The binder covered a largely helical patch on the ferric uptake regulation protein, where exposed aromatic and aliphatic side chains lay among charged ones, with a short loop and a strand at the margins. The starting design was a helical minibinder of 68 residues. All structures and outcomes described here were computed, and none was confirmed by experiment.

Target sequence: MNGERMETHDLRKVGLKVTHPRMRILELLEQKSNQHHLSAEDIYRQLLDHGDEIGLATVYRVLTQFEAAGLVLKHNFEGGQAVYELDRGGHHDHMVDVDTGHVIEFESEEIEALQRQIAAKHGYELEEHSLVLYVRKKRPR

Starting binder sequence: DKEFFRKLLVKEFAEFLRGDPNNPKDIIKVLLAMPPEVGIRIYREVLAKLSGSEQKKVKKIVKDYLNQ

In silico complex, binder last:
């Protein structure tokens, strides 16, 4: 086990100076028990809950710096404010809960196969796709 | 509670600029990353919290930044 935190390594890789706010915000975005998609306000609230005195303006500044450096992806889903996730190099499709704004990642080989079929039927080769499902929880009867 | 967070952001940006009025670049980048109508509103509200001399400094730097 090396003694260097993963966040320190990630910041140095993209040429960003290690600072307390940058480390804390990266830690929040990396937590496995959290949603992978957080708004700036979500991050600010979680920092307050942990006793960090990191202002909302600082959260916005750090997220903008991270996006410009390629550390995070910003999503502007319909019906909500921008949300951020770590850029892990993979592409996923998204579901957005229209009642809560929660974002759920998914992949489906079946959907991708169908997308390729549709493109081929129209004389095209599928290059890339983007799919967002707007959903809500089923209500009990 | 979007109104609360907008007012908080305005307050914090104004406090930052009063402490360092010659370096608004990071704030400009944040505001430009927002939808234009949101960013312009926050910018105007931030300026309204500054002194006349601070406003002049910030406006000049913003103008120069946008003209690069």
């Amino acid at each position: 086990m090396n003694g260097e935190r993963m966040e320190t390594h990630d910041l140095r890789k993209v040429g960003l100076k290690v600072t307390h706010p940058r480390m804390r915000i990266l830690e929040l975005l990396e937590q496995k028990s959290n949603q992978h998609h957080l708004s700036a306000e979500d991050i600010y609230r979680q920092l307050l809950d942990h006793g960090d005195e990191i202002g909302l303006a600082t959260v916005y500044r750090v997220l903008t710096q991270f996006e410009a450096a390629g550390l995070v992806l910003k999503h502007n889903f319909e019906g909500g404010q921008a949300v951020y996730e770590l850029d892990r190099g993979g592409h996923h499709d998204h579901m957005v809960d229209v009642d809560t704004g929660h974002v759920i990642e998914f992949e489906s080989e079946e959907i991708e196969a169908l997308q390729r079929q549709i493109a081929a039927k129209h004389g095209y080769e599928l290059e890339e796709h983007s799919l967002v499902l707007y959903v809500r929880k089923k209500r009990p009867r | 509670d979007k109104e609360f967070f907008r007012k908080l952001l305005v307050k914090e940006f104004a406090e930052f600029l009063r402490g360092d009025p010659n370096n608004p670049k990071d704030i400009i980048k944040v505001l430009l990353a927002m939808p234009p109508e949101v960013g312009i509103r926050i910018y105007r509200e931030v300026l309204a919290k500054l002194s006349g001399s601070e406003q002049k400094k910030v406006k000049k730097i913003v103008k120069d930044y946008l003209n690069q």

The binder's first helix laid Phe5, Leu8, Leu9, Glu12, Phe13 and Phe16 along a track running from target Glu41, Tyr44 and Arg45, across Leu56 and Ala57, to Tyr60 and Arg61. Its second helix contributed Asp26, Val30 and Ala33, and the following loop added Met34. Each variant was made from, and compared with, the best design so far, termed the reference. The starting design was the first reference, and all changes refer to binder positions.

The change p.Leu8Val was predicted to be harmful. In the first helix, Leu8 had rested against target Tyr44 and Leu56, whereas the valine variant could not be placed reliably on the target. Valine is shorter and branches close to the backbone, so it may have both fallen short of these residues and suited the helix less well.

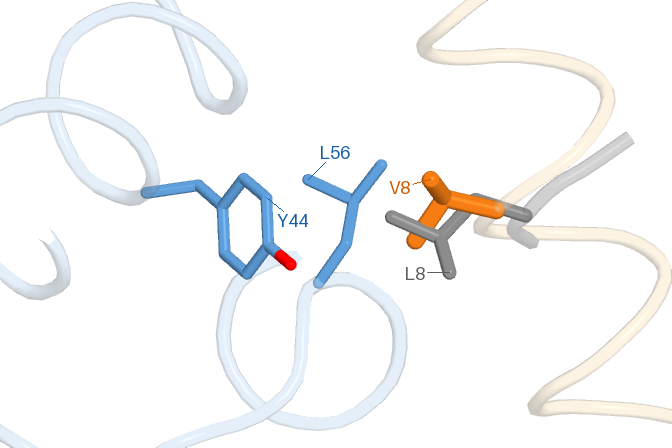
The p.Leu8Val change beside target Tyr44 and Leu56, with the old side chain in gray, the new one in orange and target residues in blue. Dashes in these pictures mark polar contacts in a single prediction; a bond that most other predictions lack is treated as absent in the text.

With p.Phe5Asp/p.Phe13Val, predicted affinity was far lower. Binder Phe5 had lain against target Glu41, Tyr44, Arg45 and Leu56, and binder Phe13 against target Ala57. No dependable model of the new complex emerged. Replacing a broad ring with a small acid near a target glutamate was plausibly costly, although its effect could not be separated from that of shortening residue 13.

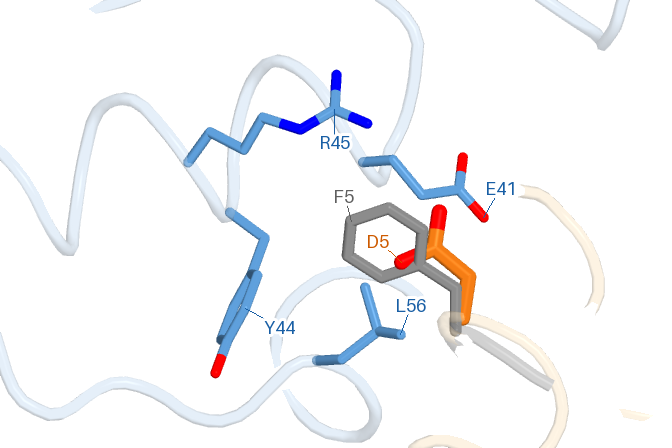
The p.Phe5Asp change, overlaid on the reference pose, with target Glu41, Tyr44, Arg45 and Leu56.

The single change p.Glu12Ser was predicted to be very harmful. Glu12, in the first helix, had fitted against target Gly55, Leu56 and Ala57 and formed hydrogen bonds to the backbone of the latter two. A carboxylate suits the exposed amide groups at the start of a helix. Serine probably lacked the reach and charge for this role, and the variant's binding mode was uncertain.

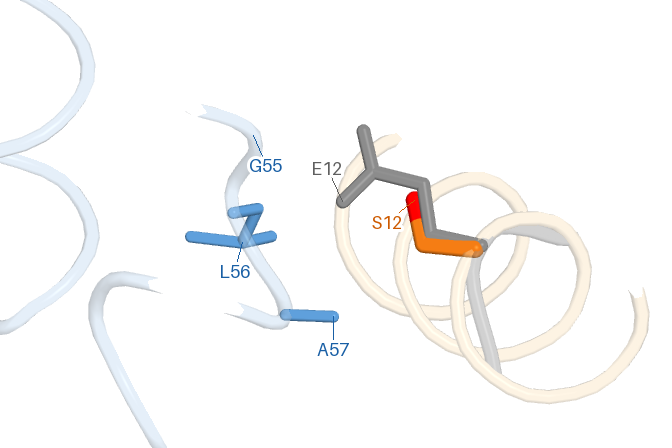
The p.Glu12Ser change, overlaid on the reference pose, with target Gly55, Leu56 and Ala57.

For p.Leu8Phe, predicted affinity was much lower than that of the reference. The leucine's contacts with target Tyr44 and Leu56 gave way to an ill-defined complex. Since the larger ring fared even worse than valine, the position appeared to depend on shape as well as hydrophobicity.

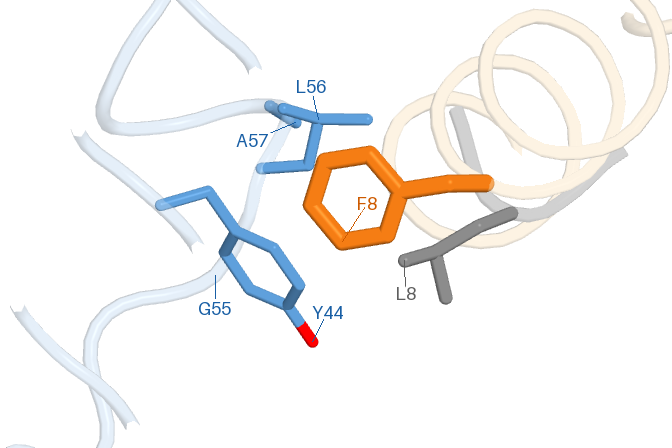
The p.Leu8Phe change, superposed on the reference pose, with target Tyr44, Gly55, Leu56 and Ala57.

At the neighbouring position, p.Leu9Trp was predicted to be severely harmful. Leu9 had sat in the middle of the patch, among target Leu56, Ala57 and Tyr60. The variant had no trustworthy placement, perhaps because the bulky indole kept the first helix from settling onto this surface.

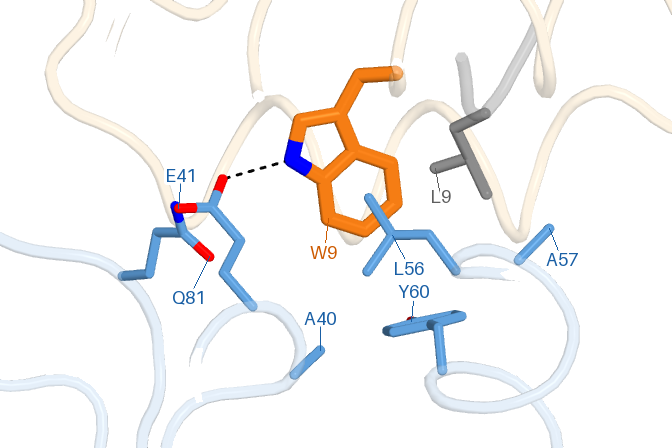
The p.Leu9Trp change among target residues including Leu56, Ala57 and Tyr60.

The pair p.Phe5Leu/p.Asp26Glu gave far lower predicted affinity. In the reference, Phe5 covered the surface around target Tyr44, while Asp26 in the second helix formed a salt bridge with target Arg61. The changes preserved hydrophobicity and charge respectively, yet the new contacts could not be established. Loss of the flat aromatic face was one possible cause, but neither change was tested alone.

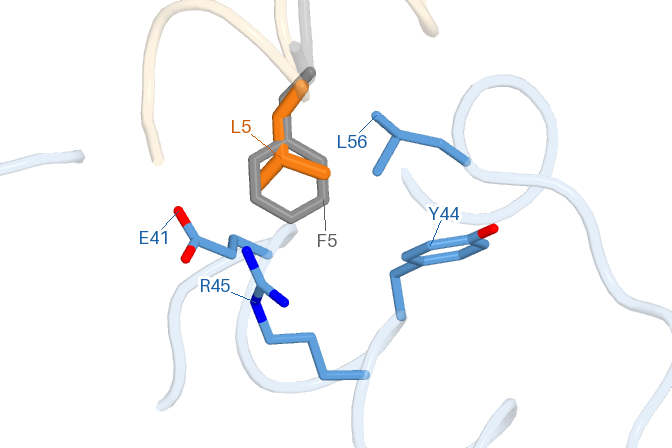
The p.Phe5Leu change with target Glu41, Tyr44, Arg45 and Leu56.

In the loop after the second helix, p.Met34Ser was predicted to be very harmful. Met34 had leaned on target Tyr60, a favourable pairing of a flexible, sulfur-containing chain with an aromatic ring. A small polar serine presumably left that ring uncovered, although the modelled complex was too uncertain to show this.

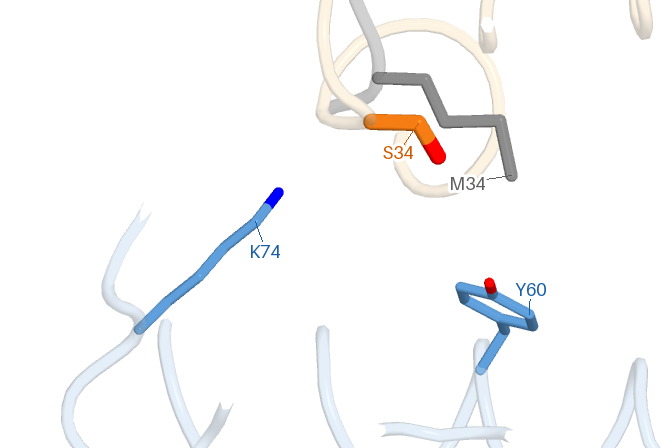
The p.Met34Ser change near target Tyr60 and Lys74.

Predicted affinity for p.Leu8Gln was lower. The glutamine still touched target Leu56 but had lost the leucine's contact with target Tyr44. Its methylene groups could apparently supply part of the packing, while its polar amide seemed a poor substitute for the branched, nonpolar tip of leucine.

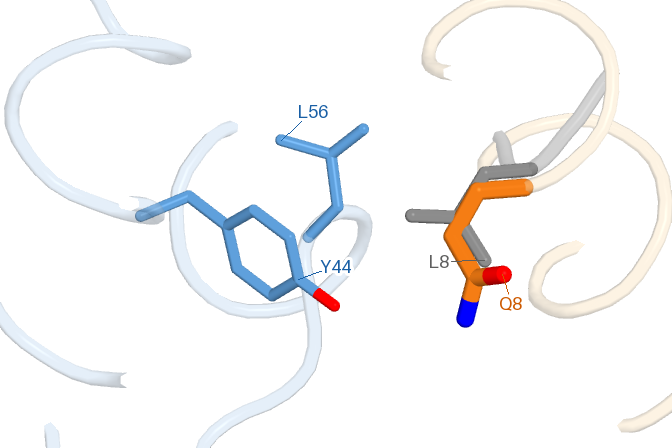
The p.Leu8Gln change beside target Tyr44 and Leu56.

In the second helix, p.Val30Phe was predicted to be strongly harmful. Val30 had nestled against target Tyr60 and Arg61, and with phenylalanine no convincing arrangement of the two proteins was found. The helices may have approached too closely here to admit a ring.

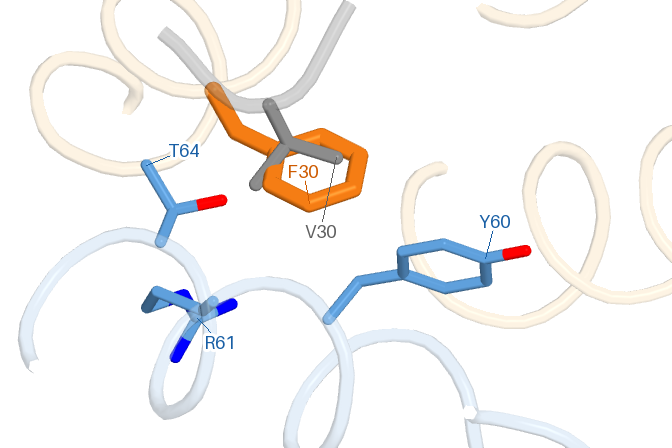
The p.Val30Phe change with target Tyr60, Arg61 and Thr64.

The change p.Ala33Gly was predicted to be helpful, and this variant became the reference. Residue 33, at the end of the second helix, kept its backbone hydrogen bond to target Lys74, an interaction that needs no side chain. Elsewhere, binder Phe16 gained a contact with target Ala57. Removing the methyl group, or freeing the backbone, may have allowed a small adjustment in how the binder sat.

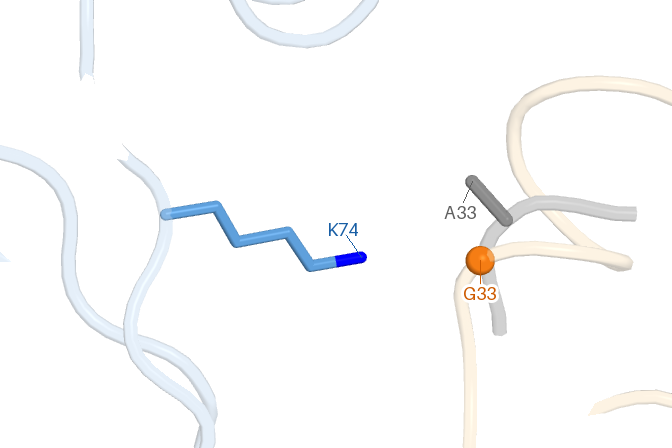
The p.Ala33Gly change next to target Lys74.

On the Gly33 background, p.Val30Leu left predicted affinity far lower. Valine's fit against target Tyr60 and Arg61 was replaced by a complex that could not be modelled with confidence. Leucine adds only one carbon, so this result and that for phenylalanine together suggested a tight space suited to a compact side chain.

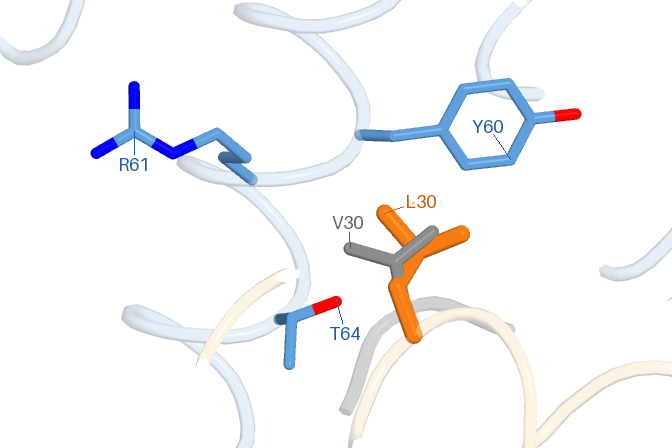
The p.Val30Leu change with target Tyr60, Arg61 and Thr64.

The variant p.Phe5Lys had much lower predicted affinity. The phenylalanine had spanned target Glu41, Tyr44, Arg45 and Leu56, and without it the binder's position was unresolved. Lysine might in principle have paired with target Glu41, but it would also have lain near Arg45 and offered no broad nonpolar face. This single change indicated that Phe5 mattered in its own right.

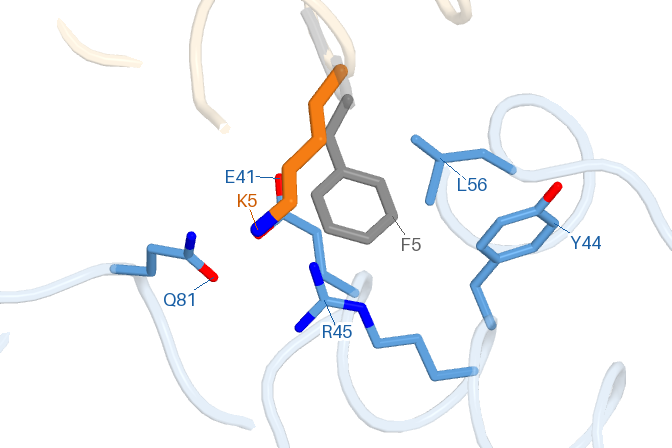
The p.Phe5Lys change among target residues including Glu41, Tyr44, Arg45 and Leu56.

Introducing p.Asp26Val was predicted to be harmful. In the reference, Asp26 both lay against target Arg61 and formed a salt bridge with it. Valine preserved the contact but could not pair with the charge, which pointed to the acidic group as the useful feature at this position.

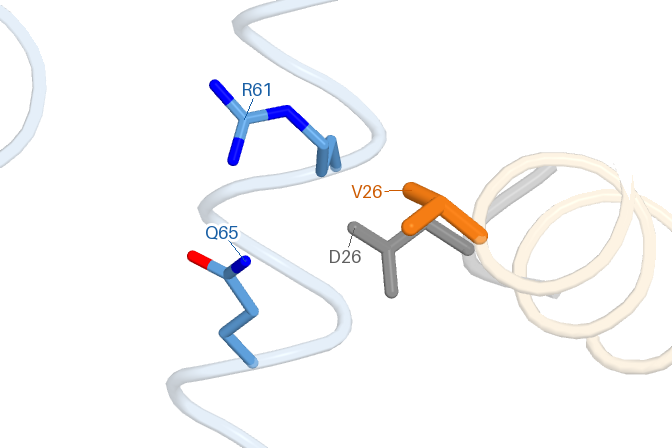
The p.Asp26Val change near target Arg61 and Gln65.

With p.Asp26Glu/p.Lys59Glu, predicted affinity was higher, and both changes joined Gly33 in the reference. Glu26 retained the salt bridge to target Arg61 without the aspartate's additional packing, and binder Phe16 lost its contact with target Ala57. Residue 59, in the binder's fourth helix, made no lasting contact with the target before or after. A longer acid or a more negative binder may have suited the target's basic residues, but neither change could be credited separately. The result also made Leu5 the likelier liability in the earlier pair containing Glu26.

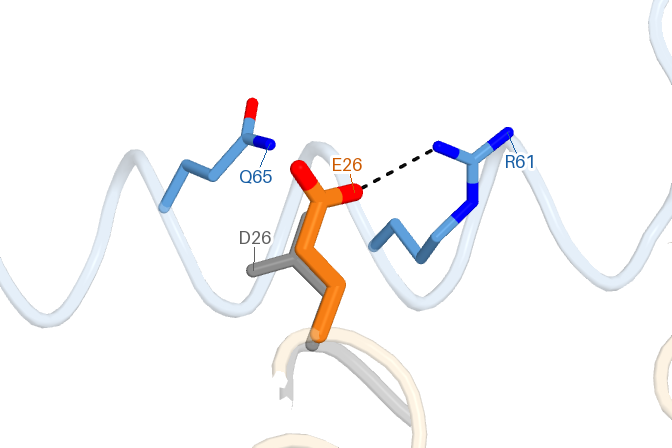
The p.Asp26Glu change near target Arg61 and Gln65.

The change p.Phe16Tyr was predicted to be harmless but offered no clear gain, so it was not carried forward. Either ring at this first-helix position only grazed target Arg61, and the added hydroxyl was probably accommodated because it lay at the rim of the interface.

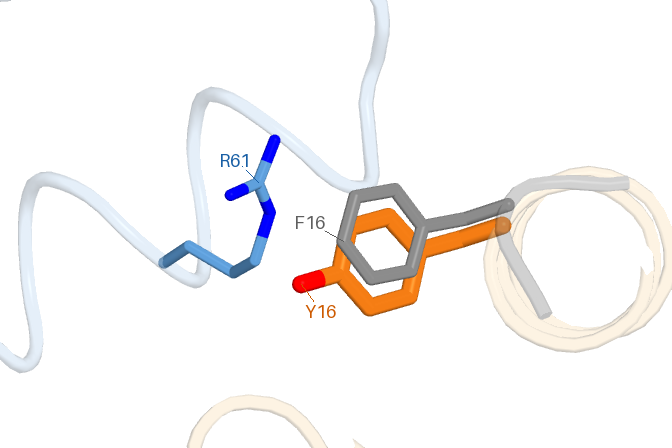
The p.Phe16Tyr change beside target Arg61.

Together, p.Leu9Met/p.Phe13Tyr were predicted to be very harmful. Binder Leu9 had contacted target Leu56, Ala57 and Tyr60, and binder Phe13 had also met Ala57, but the variant yielded no reliable contacts to compare. Methionine may have filled the space less snugly, or the tyrosine hydroxyl may have been buried without a partner; the pair could not distinguish these explanations.

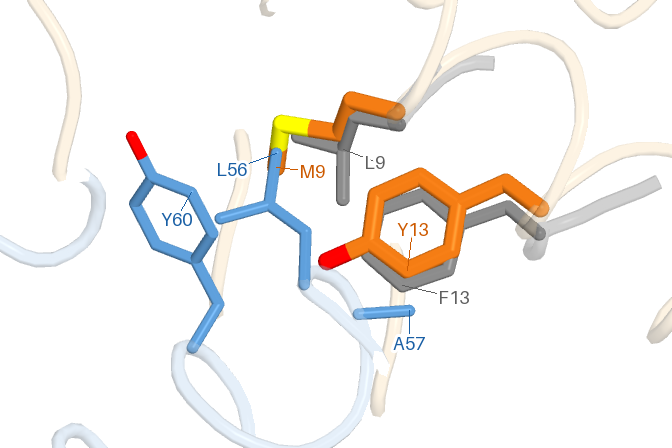
The p.Leu9Met/p.Phe13Tyr changes with target Leu56, Ala57 and Tyr60.

Near the start of the first helix, p.Lys2Ser left predicted affinity essentially unchanged, and the reference was retained. Neither lysine nor serine engaged the target consistently, which fitted a position outside the binding surface.

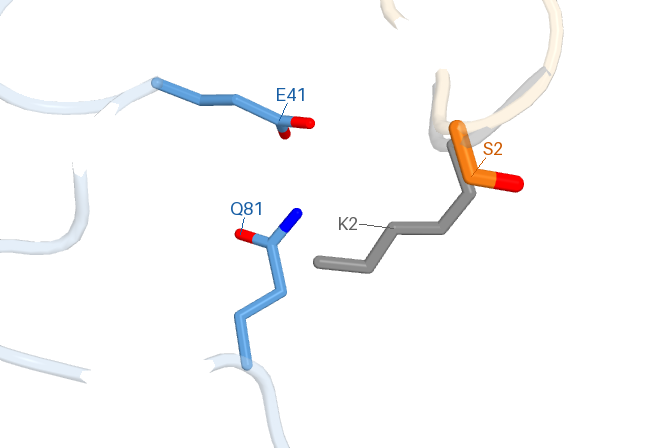
The p.Lys2Ser change with target Glu41 and Gln81.

For p.Phe5Leu/p.Glu12Ile, predicted affinity was far lower. The variant lacked both the ring that had covered target Tyr44 and its neighbours and the carboxylate that had bonded to the backbone of target Leu56 and Ala57, and it adopted no well-defined pose. Both positions had been sensitive to single changes, so either loss might have been sufficient.

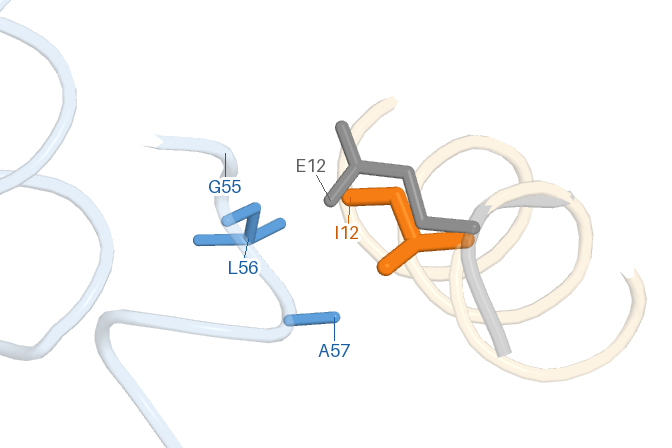
The p.Glu12Ile change, overlaid on the reference pose, with target Gly55, Leu56 and Ala57.

In the second helix, p.Ile27Met was predicted to be helpful, and it was taken into the reference. Neither side chain made steady contact with the target, although binder Phe13 now reached target Arg61. Direct contacts at residue 27 therefore did not explain the gain, which may have come from repacking within the binder.

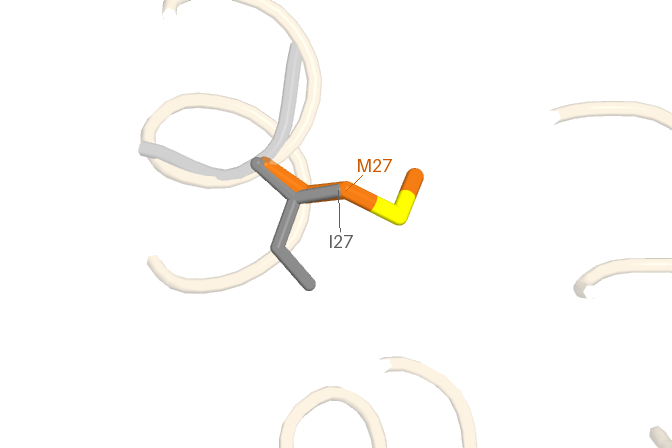
The p.Ile27Met change, with no target residue near enough to be drawn.

The best design overall carried p.Asp26Glu/p.Ile27Met/p.Ala33Gly/p.Lys59Glu. Its predicted affinity was far higher than that of the starting design, and its interface was modelled with confidence.

Final binder sequence: DKEFFRKLLVKEFAEFLRGDPNNPKEMIKVLLGMPPEVGIRIYREVLAKLSGSEQKKVEKIVKDYLNQ

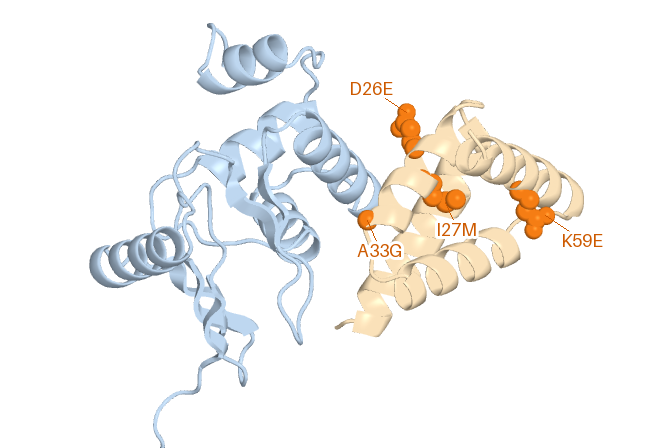
The final complex, with the target in pale blue, the binder in pale orange and the side chains that differ from the starting design as orange spheres.

Taken together, the predictions favored a closely fitted hydrophobic face with two acidic anchors. On the binder's first helix, this meant phenylalanine at position 5 over target Tyr44 and its neighbours, and leucines at positions 8 and 9 around target Leu56. A compact valine at binder position 30 and methionine at 34 covered target Tyr60. The anchors were binder Glu12, directed at the backbone of target Leu56 and Ala57, and an acid at binder position 26 facing target Arg61. Binder Phe13 was best retained, although it was only ever changed alongside another residue.

Around this face, the predictions favored glycine at binder position 33, methionine at 27 and, as a pair, glutamates at 26 and 59, while tolerating serine at 2 and tyrosine at 16. They argued against added bulk at positions 8, 9 and 30, against smaller or polar replacements at 5, 8 and 34, and against removing either acidic anchor.